A binder for this site has to satisfy mixed chemistry. The target, a PepSY domain-containing protein from Kibdelosporangium phytohabitans, presents a greasy N-terminal helix beside strands and loops where charged side chains lie among nonpolar ones. Covering the oily surface also means accommodating polar groups that would otherwise face water. All structures and binding effects here are computed, and none is measured.

Target sequence: MLGVMRKLLRIAPPLVTEERALEVARRECAERGWEWREPVRVTEGLREYVIMTNAVARGGNVWMAIDIHTGAVLRASLASR

Starting binder, a helical minibinder of 68 residues: LVRDVAEMYYREALWIAENFGADQAYSFLSRHLDDVIAAVAPRLSPEELRRLRELARRMLRSIRERGQ

Folding the sequences together gives this model.
């Protein structure tokens, strides 16, 4: 579904795997001093992965968007509540 | 196709609302729907675009109303 839409819009398929995006996100958390709490959910969007930590409870949740082509951190935040 | 992608995002937003709360779900859905709409807008008639934006508003309202 996303792949079909990407083709129609001439957007390249993901060049960064979900696993690699998780590695990038974990490193970014370490650099920011944010705790990496399991479980972690990854959602593929049209142009980015959205990563959500501590995905069973509100509080201490890192939200991060990783570019599917470059692996760059597009956005990152720590939701306390 | 566009509706199917919007529905995919909406289902994920419902999951986010249940697990992280409606504010996070709304932010997620708004961003991704805006991205989709911006990407397809040049290929849509004004009426098709208006209908898509109305669908997006209904989805976002639904998420907000789930917030307690």
């Amino acid at each position: 579904m996303l792949g079909v839409m990407r083709k129609l819009l001439r957007i390249a398929p993901p060049l960064v795997t979900e696993e690699r995006a998780l590695e990038v996100a974990r490193r970014e958390c370490a650099e920011r001093g944010w705790e990496w709490r399991e479980p972690v959910r990854v959602t593929e969007g049209l142009r980015e992965y959205v990563i959500m930590t501590n995905a069973v409870a509100r509080g201490g949740n890192v939200w991060m968007a990783i570019d599917i082509h470059t692996g760059a951190v597009l956005r990152a935040s720590l939701a306390s509540r | 196709l566009v509706r199917d992608v919007a529905e995919m995002y909406y289902r994920e937003a419902l999951w986010i609302a249940e697990n992280f709360g409606a504010d996070q779900a709304y932010s997620f859905l708004s961003r991704h729907l805006d991205d989709v709409i911006a990407a397809v807008a040049p290929r849509l008639s004004p009426e098709e675009l208006r209908r898509l934006r109305e669908l997006a508003r209904r989805m976002l309202r639904s998420i907000r109303e789930r917030g307690q």

Each trial alters the reference, meaning the best design so far, which is initially the starting binder.

What is the net effect on binding when the reference is given F20G? Prediction: a large net loss. At the end of the binder's first helix, Phe20 rests against the target's Met52, Ala55, Asn61 and Trp63, and makes a backbone hydrogen bond to target Arg58. With glycine, no reliable bound arrangement emerges. Removing the ring probably empties this patch, and glycine may also loosen the helix.

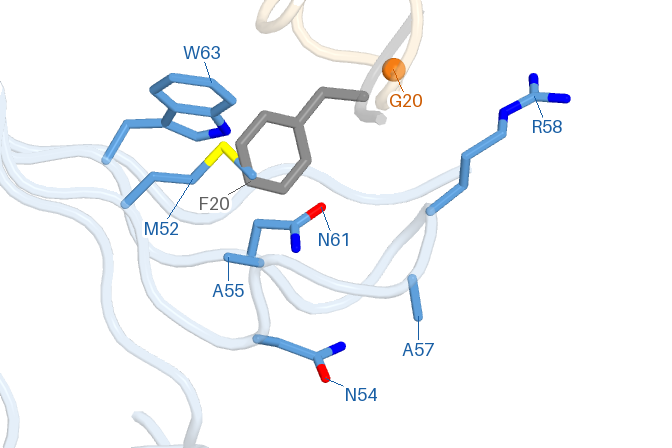
F20G near target Met52, Ala55, Arg58, Asn61 and Trp63, with the old side chain gray, the new one orange and target residues blue, as in every close-up. Only one of the repeated predictions is pictured each time, with dashes for its possible hydrogen bonds; the text goes by what most predictions agree on, which may be fewer bonds.

If D4E, M59Q and S62D were adopted, would they be worth keeping? Prediction: yes, binding improves. In the binder's first helix, Glu4 lies against target Met1 as Asp4 does, while positions 59 and 62 in the third helix make no lasting target contact before or after. Binder Trp15 loses its contact with target Ala55. These contacts do not explain the gain, and no single substitution can take credit. All three enter the reference.

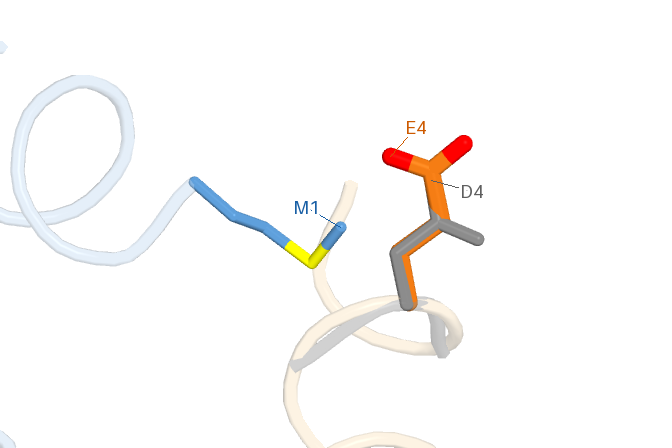
D4E beside target Met1.

Would L1N, I16L and R31M together help or hurt the interaction? Prediction: they hurt greatly. In the reference, the binder's Leu1 meets the target's N-terminal helix, its Ile16 covers target Met52 and Trp63, and its Arg31 lies against target Arg75. The variant has no dependable pose. Any relief of repulsion between the arginines may be outweighed by a polar tip or a reshaped side chain at 16, but the effects cannot be separated.

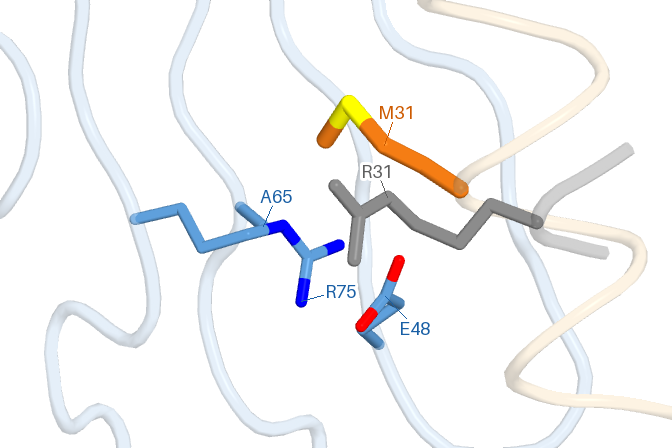
R31M with target Glu48, Ala65 and Arg75.

What do E12R, N19H and F20V do to binding? Prediction: they weaken it severely. Binder Glu12 forms a salt bridge with target Arg41 and a hydrogen bond with target Thr43, while binder Asn19 only grazes the loop from Ala55 to Arg58. No convincing complex remains. Placing a positive charge by Arg41 and shrinking the binder's Phe20 ring are both plausible causes.

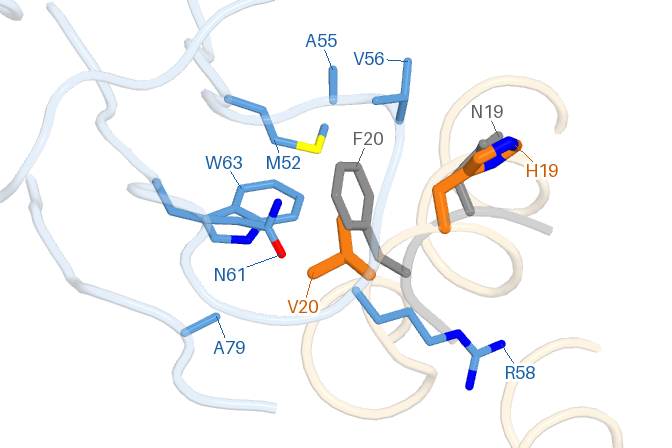
F20V and N19H near target Met52, Ala55, Val56, Arg58, Asn61 and Trp63.

Compared with the reference, does the Y9W version bind better? Prediction: no, binding declines. Tyr9, in the binder's first helix, lies on target Gly45 and hydrogen-bonds to the backbone of target Leu46. Tryptophan keeps Gly45, reaches target Leu2 and bonds to the Glu44 backbone instead. Binder Ile16 loses target Met52 and binder Phe20 loses target Trp63, suggesting that the bulkier ring shifts the helix.

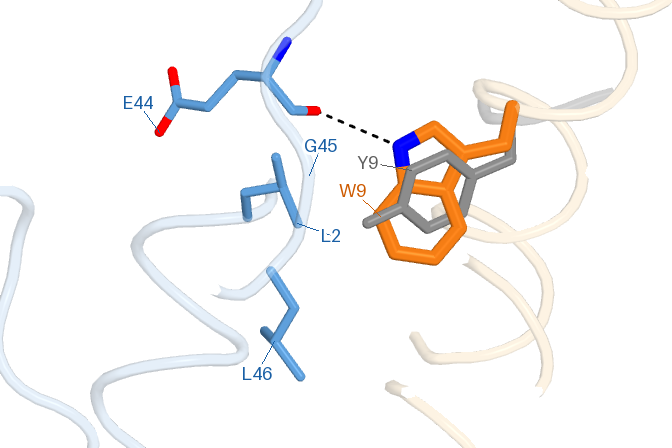
Y9W with target Leu2, Glu44, Gly45 and Leu46.

With V5F, is the result a stronger or weaker binder? Prediction: much weaker. Binder Val5 nestles against target Met1 and Met5. Phenylalanine retains only Met5, and binder Leu1 loses target Val4. Despite new contacts from the binder's second helix, the ring seems too large for this spot on the target's helix.

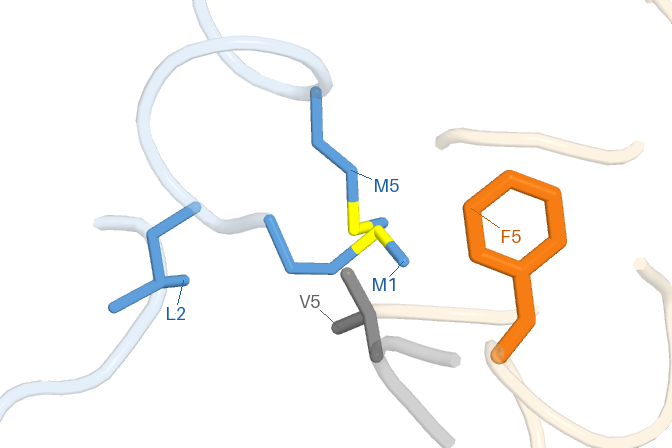
V5F with target Met1, Leu2 and Met5.

What is the net effect of W15E? Prediction: a large loss of binding. Trp15, in the binder's first helix, lies across target Arg41 and Met52, and the glutamate variant finds no reliable pose. Glutamate could in principle pair with arginine, but it probably cannot replace a broad ring that suits both arginine's flat end and methionine's nonpolar chain.

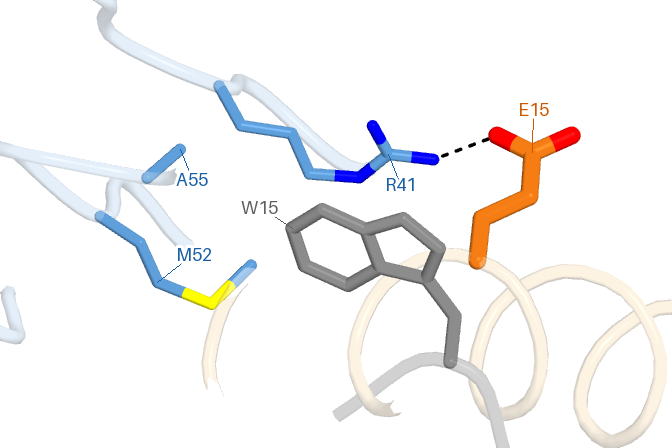
W15E with target Arg41, Met52 and Ala55.

Would D35N be worth keeping? Prediction: no, binding declines with it. Asp35, in the binder's second helix, forms a salt bridge with target Arg47, whereas neutral asparagine only brushes target Leu46 and Glu48. The lost charge pair may matter, although binder Ile16 and Phe20 also lose contact with target Met52 and Trp63, respectively.

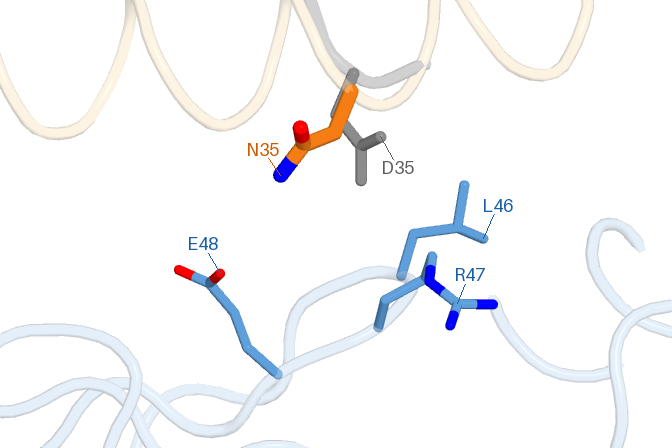
D35N with target Leu46, Arg47 and Glu48.

Would L1M, F28Y and V40S help or hurt? Prediction: they hurt badly. The new methionine at the binder's tip exchanges target Met1 for Leu8. In the binder's second helix, Tyr28 keeps target Val50 but loses Thr43, and Ser40 scarcely reaches target Leu9, which valine covers. Binder Val36 also leaves target Met5. Reduced nonpolar packing is a likely cause, though no one substitution can be blamed.

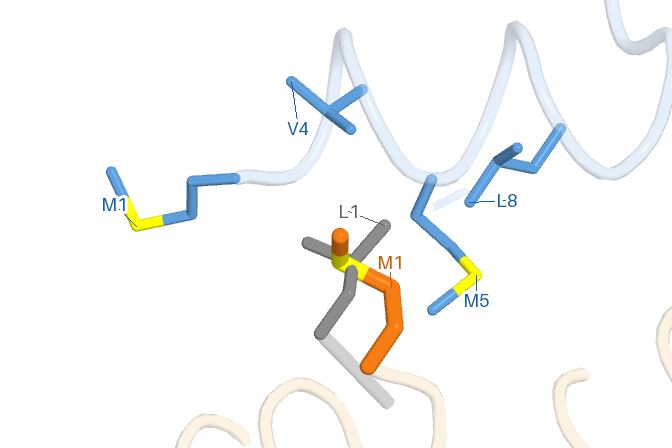
L1M with target Met1, Val4, Met5 and Leu8.

What does R43I do to binding? Prediction: it weakens binding sharply. Arg43, in the binder's second helix, leans on target Leu9 despite the like charge of target Arg10 nearby. Isoleucine removes that repulsion but hardly reaches Leu9. Arginine's long hydrocarbon stem may supply packing that a shorter, branched side chain cannot.

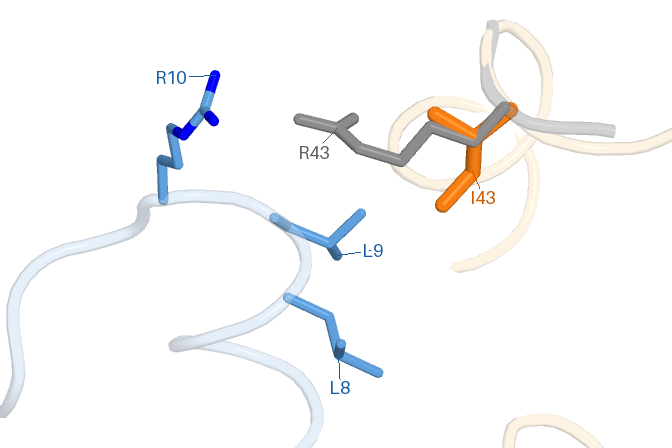
R43I with target Leu8, Leu9 and Arg10.

Does the H32Q version bind better than the reference? Prediction: yes, binding improves. His32, in the binder's second helix, only skims target Gly45, Glu48 and Val50. Glutamine hydrogen-bonds to Glu48, and binder Tyr9 gains a bond to the target's Glu44 backbone. A flexible amide appears to suit this polar edge. Binder Asp35 loses its salt bridge to target Arg47 and sits near Glu48, so that bridge seems dispensable here. H32Q joins the reference.

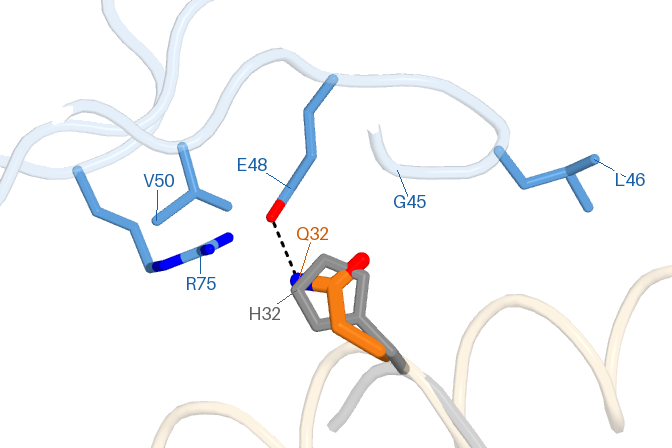
H32Q with target Gly45, Leu46, Glu48, Val50 and Arg75.

Does E12D make a stronger or weaker binder? Prediction: weaker. Aspartate preserves the salt bridge to target Arg41 but loses both the hydrogen bond and the packing that binder Glu12 makes with target Thr43. Being one carbon shorter, it apparently cannot serve both partners.

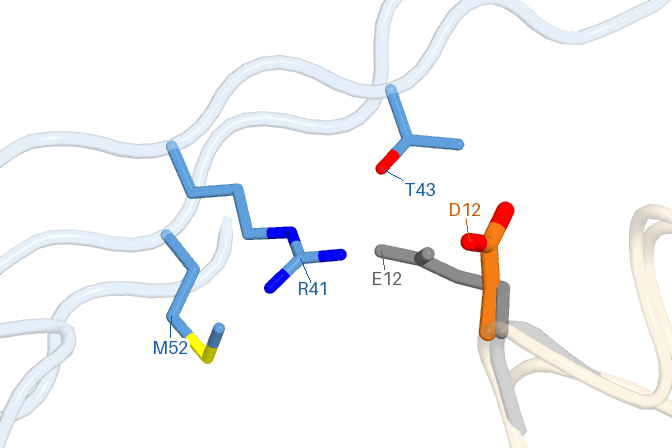
E12D with target Arg41, Thr43 and Met52.

What is the net effect of V36Q? Prediction: a large loss of binding. Val36, in the binder's second helix, sits against target Met5, while glutamine makes only glancing contact with Met5 and Leu46. Binder Asp35 regains target Arg47, but binder Tyr9 loses its Glu44 bond and binder Trp15 loses Met52. A polar amide probably fits poorly in this oily spot.

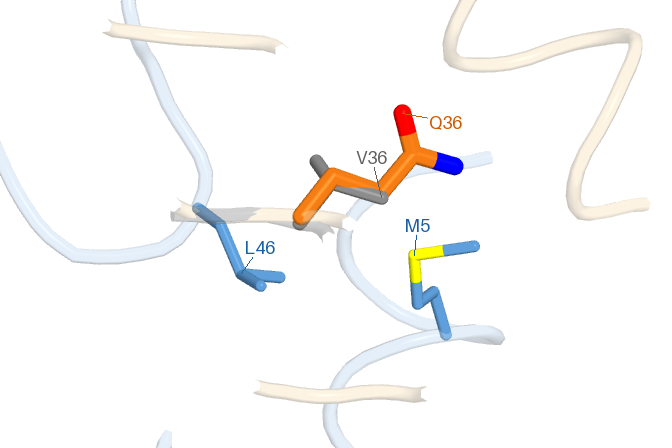
V36Q with target Met5 and Leu46.

Would E12A, I16V and V40A be worth keeping together? Prediction: no, binding declines steeply. Binder Ala12 gives up the polar bonds to target Arg41 and Thr43, and binder Ala40 falls almost out of reach of target Leu9. Binder Val16 still meets target Trp63. The shortening at 12 and 40 offers the likeliest explanation, though this trial isolates neither.

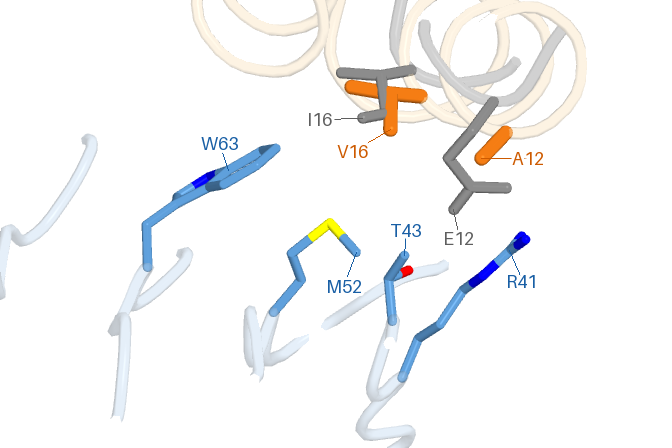
E12A and I16V with target Arg41, Thr43, Met52 and Trp63.

Would E4D, I16L and Q32Y help or hurt? Prediction: they hurt greatly. In the reference, the binder's Glu4, Ile16 and Gln32 engage the target's Met1, Trp63 and Glu48, respectively. The variant yields no trustworthy pose. Tyrosine may crowd the site that glutamine fits, and leucine at 16 again accompanies a lost pose, but neither is tested alone.

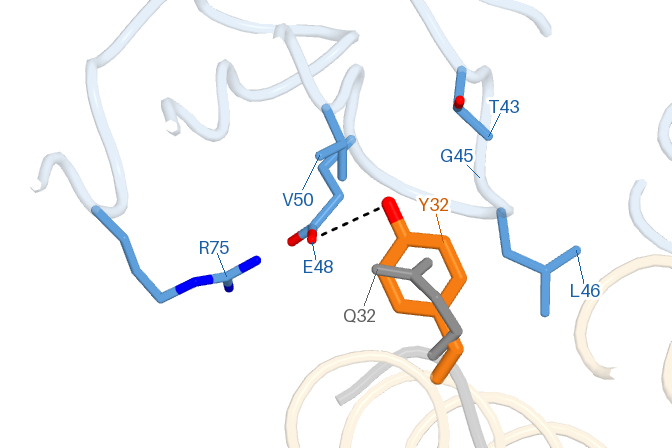
Q32Y near target Thr43, Gly45, Leu46, Glu48, Val50 and Arg75.

What do E12N, R31Y and A39G do to binding? Prediction: they weaken it considerably. Binder Asn12 trades the salt bridge with target Arg41 for a hydrogen bond and no longer bonds to target Thr43. Binder Tyr31 replaces repulsion from target Arg75 with a hydrogen bond, while position 39 remains marginal. Binder Tyr9 and Phe20 lose their bonds to target Glu44 and Arg58. These losses, perhaps with a helix loosened by glycine, seem to outweigh the gain.

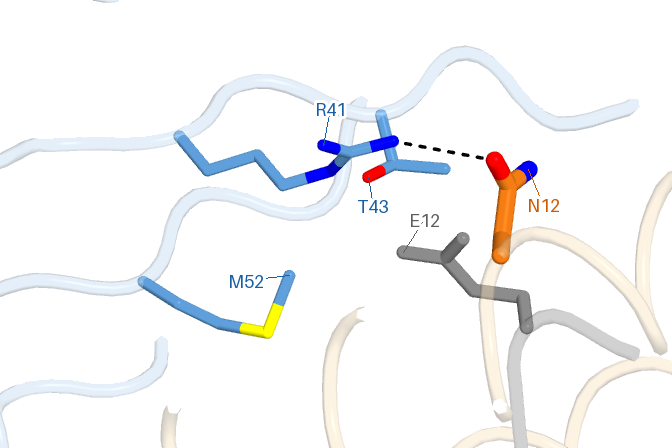
E12N with target Arg41, Thr43 and Met52.

Does the version with M8Y, Q24M and A39E bind better than the reference? Prediction: no, binding declines greatly. Binder Glu39 gains packing on target Ile11, Leu46 and Arg47, plus a salt bridge to Arg47, and binder Met24 keeps glutamine's contact with target Trp63. However, binder position 8 moves from target Leu2 to Met1, while binder Glu4 loses Met1 and binder Val36 loses Met5. Disturbed packing on the target's helix may cost more than the new bridge provides.

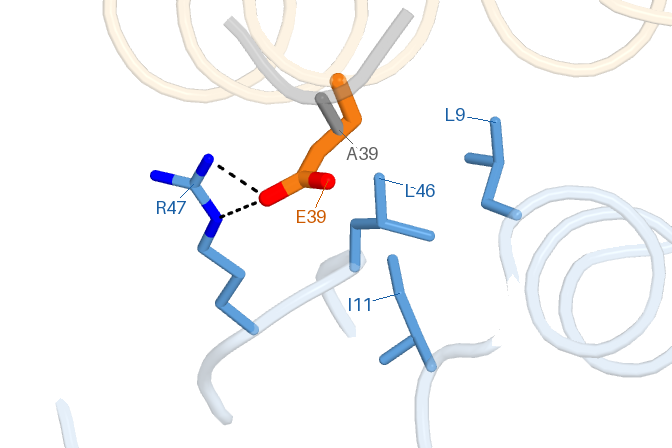
A39E with target Leu9, Ile11, Leu46 and Arg47.

The best design overall carries D4E, H32Q, M59Q and S62D. It is predicted to bind far better than the starting binder, with a confidently modelled interface.

Final sequence: LVREVAEMYYREALWIAENFGADQAYSFLSRQLDDVIAAVAPRLSPEELRRLRELARRQLRDIRERGQ

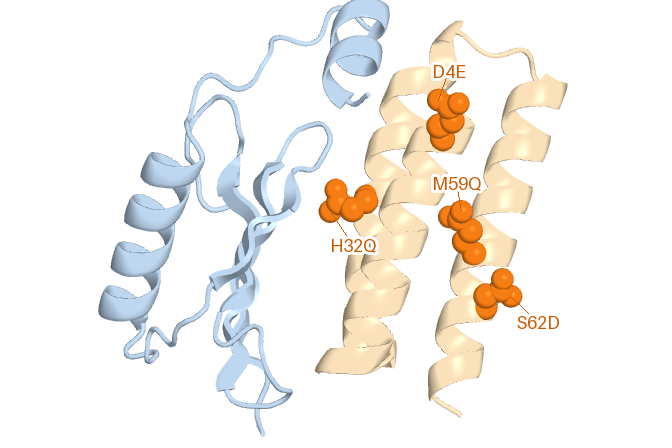
The whole final complex, with the target pale blue, the binder pale orange and side chains that differ from the start shown as orange spheres.

The predictions favor a binder that covers the target's N-terminal helix with well-fitted nonpolar side chains, especially valines at binder positions 5 and 36 against target Met5. The long stem of binder Arg43 suits target Leu9. Binder Leu1, Met8, Ile16, Phe28 and Val40 add packing, although their substitutions are tested only in combinations.

Across the target's strands and loops, the predictions favor aromatic rings at binder positions 15 and 20, the first over Arg41 and Met52 and the second by the Ala55 to Arg58 loop. Polar partners need the right reach: glutamate at 12 for target Arg41 and Thr43, tyrosine at 9 for the backbone around Gly45, and glutamine at 32 for Glu48. Aspartate is preferred to asparagine at 35, at least alongside binder His32.

The changes to avoid, by these predictions, are removing either ring at 15 or 20, enlarging 5 or 9, shortening 12 or 43, and making 36 polar. A new salt bridge or hydrogen bond is not expected to be enough when established contacts are lost in exchange.